# Reading a minibinder interface on a MarR-type protein

The target was an HTH marR-type domain-containing protein from Sphingomonadales, possibly a single domain of it: MAVLTSAFDNLLGYQMRRATAVLMADFVRTLSDFDMRPAEVTTLLVIAENPDCSQSEVGEAIAIKRANMVPIIARLIERDLVARTRVDGRSLALRVTEKGADLAADAWRRIAEHEARFRDRLAPEDLQTVLAALPVLRTAIDDAPSVGEQ

The starting design was a 69-residue minibinder: SKTLREKIKEAIKELKELLKDYKEVVKEAEKKGATEKTRKLAKRLLDDIQWFKDYIKLLEEKLAEEEAQ

Computed backbone of the complex, before any changes:
């Protein structure tokens, strides 16, 4: 790394990639003892924030196909984190259980701690500048949503 | 602590109820004309029906694996 420092230090993409690698490693470590895949954690959090949502709505919200959502939802129900209830007498809805709500709250707390470990490295002015700048980079490239290539 | 067979049986029962409900929604639309509410309900029911078909398939695969051991 030291051999290449001056040549690469001005490359925006290189610096972002290196910073992202550190952030992602800490994120994964922070949630590692949940015994859950990242998609399962994300699904739980979306359901917790949107009581009585449908399975289709969750899949659309996090861009996961129906076939891949089946084992995710089944696992959450198996662990008693999510319950399926019938609403209006016909259609089904998803809601977190008390256990699921507790786990979702724990996940959010850990995400906040993870975020704090990095946000606290920056002066408030620098943090605000970064948060304002990143959407500009996405907008400059993206004339239309291209979420499907993820 | 339900067995895979019990889960499959319950899933099939739910699927049958969803199919019945879907048929009633279609019948209502034929008599009274389709509305936005009727279309939305039909879409949710079809999505749930497909989910249970996929879930039953997943459970049947797991049961076959369990019995092969």

The site combined a helical surface, including target Gln55, Arg66, Val70, Pro71 and Ala74, with a strand region running from Arg84 to Ala93. Binder helix 1 faced mainly Arg86, Arg90 and Leu92, while helix 2 spanned both regions. All structures and binding outcomes here were computed, not measured.

Substitutions always refer to the binder, and its contact partners belong to the target. Each step modified the current lead, the best design up to that point.

## Step 1: p.Glu28Lys

Glu28, in helix 1, formed a salt bridge with target Arg90. In simulations, the lysine variant bound about as favorably as the starting design, which remained the lead. Lys28 made no steady target contact, suggesting that the bridge contributed little.

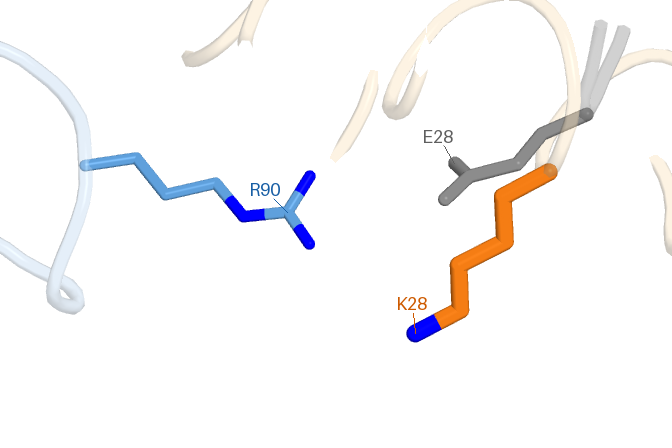
The p.Glu28Lys substitution near Arg90, with the old side chain gray, the new one orange and target residues blue. Throughout, dashed lines are the polar contacts of just the one model drawn; a bond that most other predictions lack is treated as absent in the text.

## Step 2: p.Glu28Asp

This substitution shortened the same partner of Arg90 while keeping its charge. It was predicted to be roughly neutral for affinity and was not kept. Asp28 also lost the bridge, and binder Leu45 replaced Arg44 against Ser91. Again, the ion pair appeared dispensable.

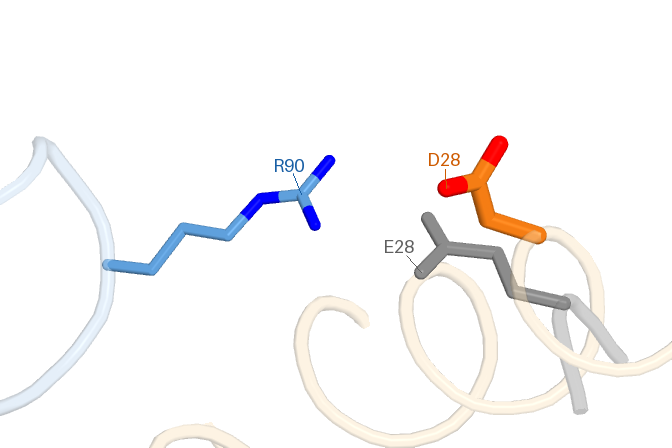
The p.Glu28Asp substitution near target Arg90.

## Step 3: p.Asp21Asn

Asp21, in helix 1, formed a salt bridge with Arg86. Asparagine was expected to raise affinity, and this variant became the current lead. Asn21 packed against Arg90 and hydrogen-bonded to its backbone, probably because an amide can donate a hydrogen bond where a carboxylate cannot. Elsewhere, binder Leu45 gained contact with Ser91, and Asp47 lost its bridge to Arg66.

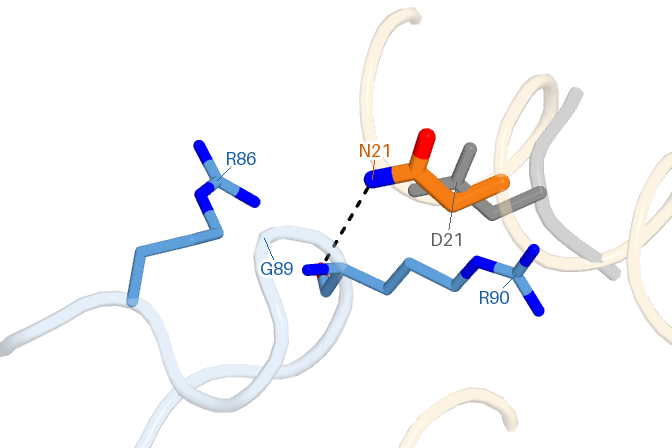
The p.Asp21Asn substitution with target Arg86, Gly89 and Arg90.

## Step 4: p.Arg44Phe

Arg44, in helix 2, hydrogen-bonded to the backbones of Asp52 and Leu92 and lay against Ser54 and Ser91. With phenylalanine, the binder's modelled hold loosened, so arginine stayed. Phe44 retained only the Ser54 contact. A rigid, nonpolar ring presumably suited this polar patch less well than a flexible hydrogen-bond donor.

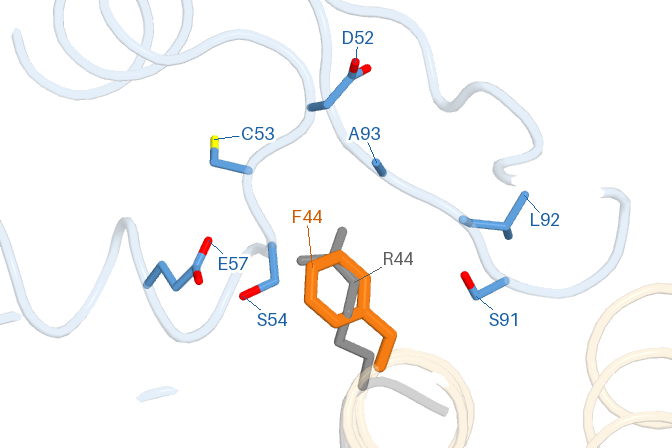
The p.Arg44Phe substitution with target Asp52, Ser54, Ser91 and Leu92.

## Step 5: p.Glu14Met, p.Glu24Asp, p.Leu41Gln and p.Leu58Met

In helix 1, Glu14 paired with Arg86 and Glu24 had no steady partner. In helix 2, Leu41 touched Arg90 and Leu58 touched Pro71. Together, the substitutions were predicted to strengthen binding, and all four entered the current lead.

Met14 packed against Leu92, Asp24 grazed Arg90, Gln41 met Asp88, and Met58 stayed on Pro71. Binder Asp47 also gained packing against Ser56. Extra hydrophobic cover for Leu92 may have helped, but no substitution could be credited individually.

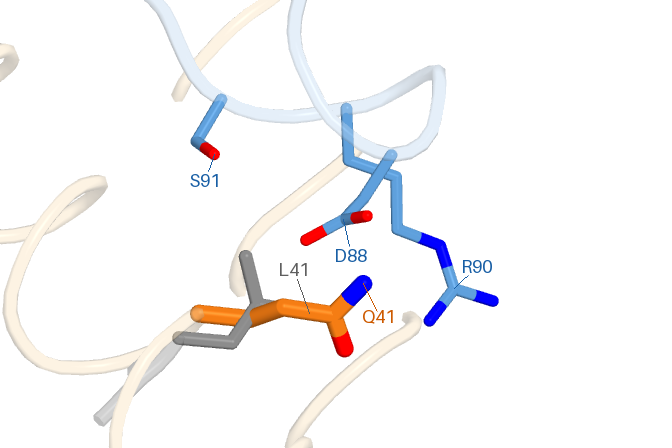
The p.Leu41Gln substitution with target Asp88, Arg90 and Ser91.

## Step 6: p.Asn21Lys, p.Gln41Ala, p.Leu45Thr and p.Tyr55Arg

Asn21 bonded to the Arg90 backbone. On helix 2, Gln41 touched Asp88, Leu45 touched Arg90 and Ser91, and Tyr55 covered Val70 and Ala74. The simulated variant bound far less favorably than the current lead and was dropped. It could not be placed reliably on the target. Positive charge near the target's arginines and lost nonpolar packing were both plausible causes.

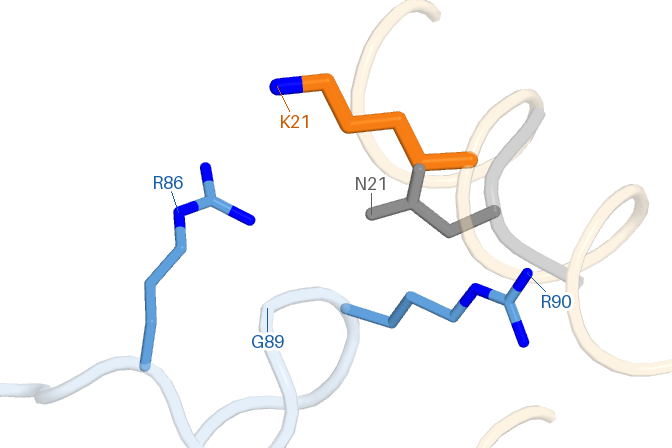
The p.Asn21Lys substitution, overlaid on the earlier pose, with target Arg86, Gly89 and Arg90.

## Step 7: p.Trp51Glu

Trp51, in helix 2, hydrogen-bonded to Gln55 and nestled among Gln55, Val70, Ile73, Ala74 and Arg84. The substitution reduced predicted affinity and was discarded. Glu51 touched only Gln55, and binder residues 41, 45 and 48 also lost contacts. A smaller, charged side chain probably could not replace the indole on this largely hydrophobic surface.

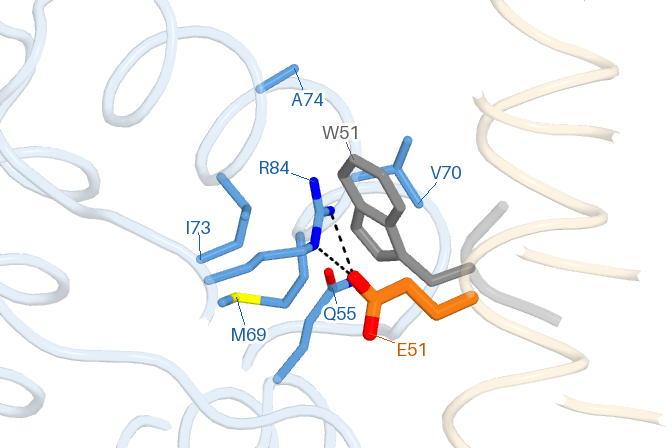
The p.Trp51Glu substitution with target Gln55, Val70, Ile73, Ala74 and Arg84.

## Step 8: p.Asp54Ala

Asp54, in helix 2, only brushed Arg66 and Val70. Alanine was expected to leave affinity about the same, and the lead was unchanged. Ala54 still grazed Val70; such a marginal position apparently had little to lose.

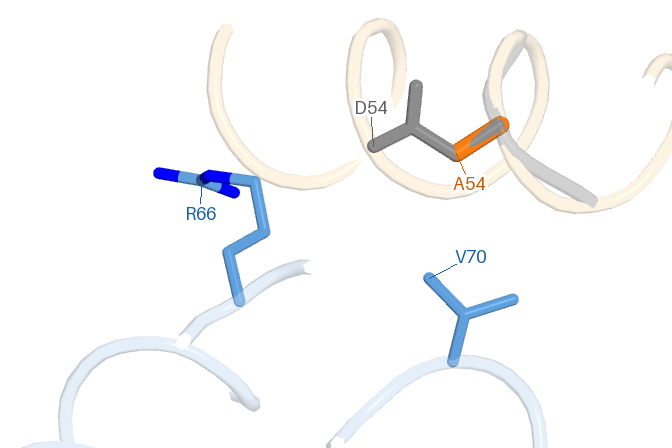
The p.Asp54Ala substitution with target Arg66 and Val70.

## Step 9: p.Met14Leu, p.Glu17Pro, p.Lys37Met and p.Leu45Ala

Met14 touched Leu92, Glu17 paired with Arg86, Lys37 had no steady partner, and Leu45 lay against Arg90 and Ser91. With these substitutions, the modelled hold loosened sharply, and none was kept. No dependable binding arrangement emerged. Proline lacks the backbone NH that a helix uses and may have distorted helix 1, although its effect was not isolated.

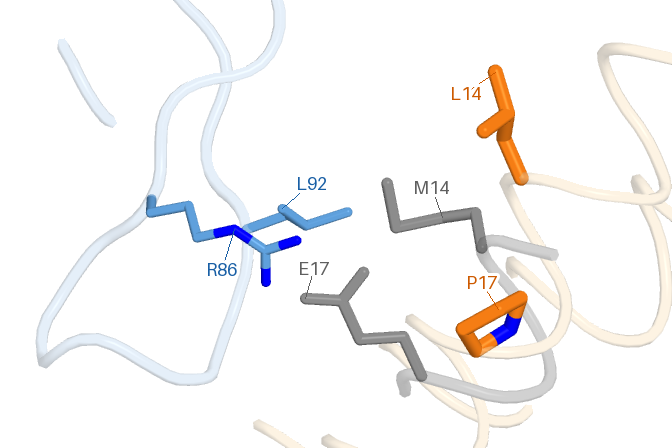
The p.Met14Leu and p.Glu17Pro substitutions, overlaid on the earlier pose, with target Arg86 and Leu92.

## Step 10: p.Asp48Asn

Asp48, in helix 2, hydrogen-bonded to Gln55 and the Leu92 backbone. Asparagine was predicted to strengthen binding, giving a new current lead. Asn48 gave up the Gln55 bond but kept the backbone bond and packed against Leu92. A neutral amide is probably easier to bury beside leucine than a charge. Meanwhile, binder Asp54 settled against Val70, and Arg44 lost its Ser54 contact and its bond to Leu92.

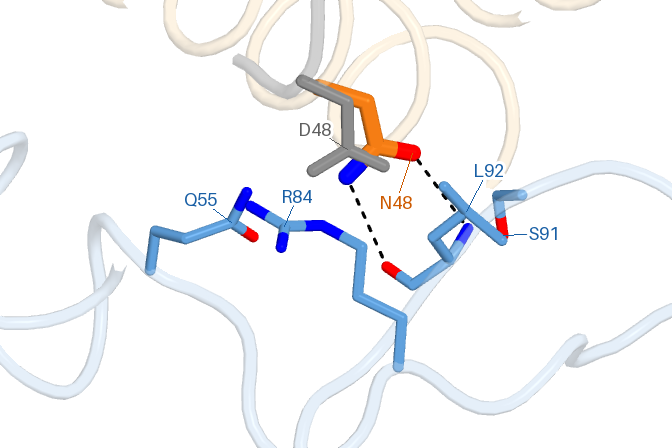
The p.Asp48Asn substitution with target Gln55, Arg84, Ser91 and Leu92.

## Step 11: p.Asn48Lys

Asn48 both packed against Leu92 and bonded to its backbone. In simulations, the lysine variant bound far less favorably, so asparagine stayed. The binder adopted a different pose, with Lys48 forming a salt bridge to target Glu49 and touching Trp108. The original site probably could not accommodate a long, charged side chain here.

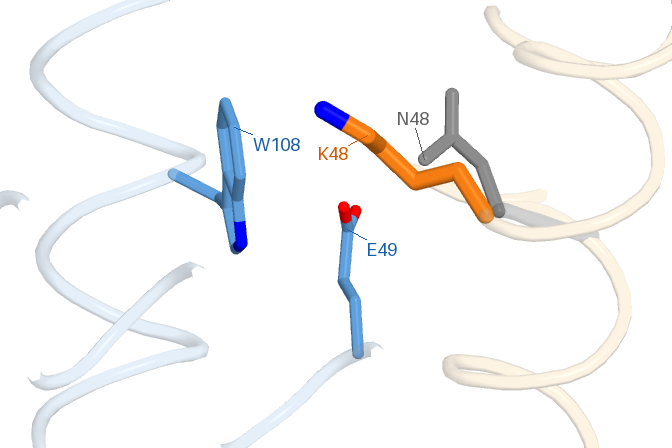
The p.Asn48Lys substitution, with the old binder overlaid on the new pose, beside target Glu49 and Trp108.

## Step 12: p.Gln50Asn

Gln50, in helix 2, rested against Arg66. The substitution was computed to be about neutral for affinity and was not adopted. The shorter Asn50 scarcely reached Arg66, and binder Asp54 lost its packing on Val70, so neither contact seemed essential.

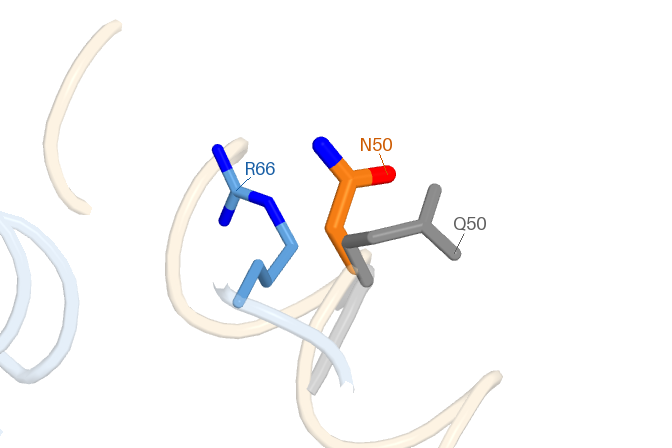
The p.Gln50Asn substitution with target Arg66.

## Step 13: p.Asn48Phe

This substitution put an aromatic ring in place of the amide bonded to the Leu92 backbone. It was expected to lower affinity greatly and was set aside. The model found no trustworthy pose. Phenylalanine is bulky and cannot supply that bond; taken with aspartate and lysine, it suggested a need for a small, polar, preferably neutral residue.

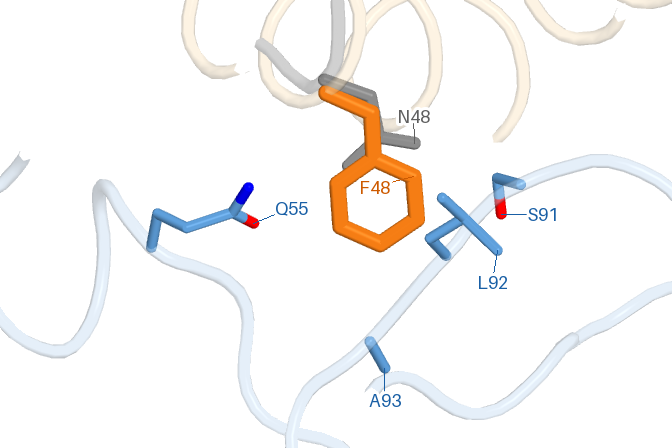
The p.Asn48Phe substitution, overlaid on the earlier pose, with target Gln55, Ser91, Leu92 and Ala93.

## Step 14: p.Leu18Gln, p.Glu28Met, p.Arg44Trp and p.Asp47Trp

In helix 1, Leu18 touched Leu92 and Glu28 paired with Arg90. In helix 2, Arg44 lay against Val87 and Ser91, and Asp47 bonded to the Ser56 backbone. The predicted hold became far looser, and the lead stood. The variant's placement was too uncertain to assign contacts. Crowding by the tryptophans or lost hydrophobic cover on Leu92 could have been responsible.

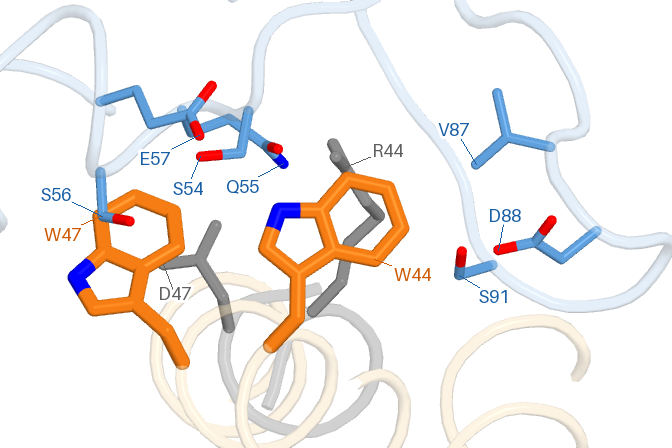
The p.Arg44Trp and p.Asp47Trp substitutions, overlaid on the earlier pose, with target Ser54, Ser56, Val87 and Ser91.

## Step 15: p.Glu17Arg

Glu17, in helix 1, formed a salt bridge with Arg86. Arginine was predicted to leave binding essentially unchanged, and glutamate was retained. Arg17 put a like charge near Arg86, so the contacts alone did not explain this tolerance.

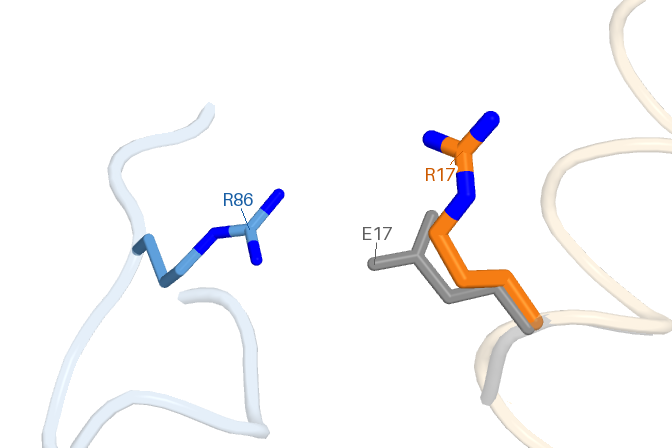
The p.Glu17Arg substitution with target Arg86.

## Step 16: p.Gln50Ile

Here isoleucine replaced the glutamine resting against Arg66. In simulations, the variant bound about as favorably as the current lead and did not replace it. Ile50 still packed against Arg66. As with asparagine, the position appeared undemanding.

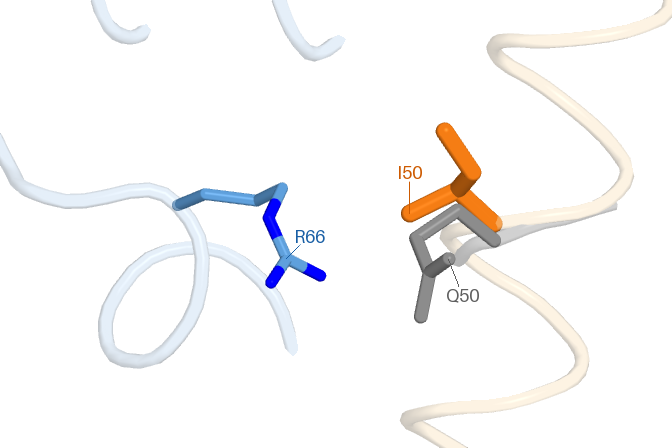
The p.Gln50Ile substitution with target Arg66.

## The resulting design and its lessons

The best design came from step 10 and carried p.Glu14Met, p.Asp21Asn, p.Glu24Asp, p.Leu41Gln, p.Asp48Asn and p.Leu58Met. It was predicted to bind far better than the starting design, with a confidently modelled interface.

Its sequence was: SKTLREKIKEAIKMLKELLKNYKDVVKEAEKKGATEKTRKQAKRLLDNIQWFKDYIKMLEEKLAEEEAQ

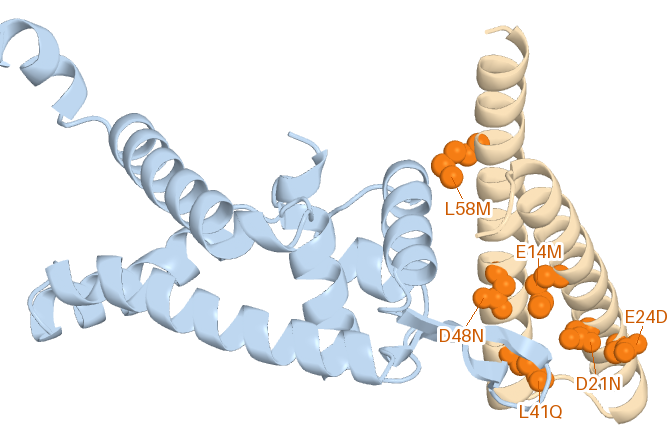
The whole final complex, with the target pale blue, the binder pale orange and side chains that differ from the start shown as orange spheres.

The predictions favored small, neutral amides at binder positions 21 and 48, bonded to the backbones of target Arg90 and Leu92. They preferred tryptophan to glutamate at 51, against Val70, Ile73 and Ala74, and arginine to phenylalanine at 44. Binder Met14, Leu18 and Phe52 covered Leu92, while Tyr55 and Met58 extended the nonpolar packing along the target's helical surface, although none was tested alone.

Positions 50 and 54 tolerated the changes tried, and the salt bridges from 17 and 28 appeared optional. Overall, the predictions favored preserving backbone hydrogen bonds and hydrophobic packing, while avoiding long or bulky residues at 48, an acid at 51, an aromatic ring at 44 and, more tentatively, proline within helix 1.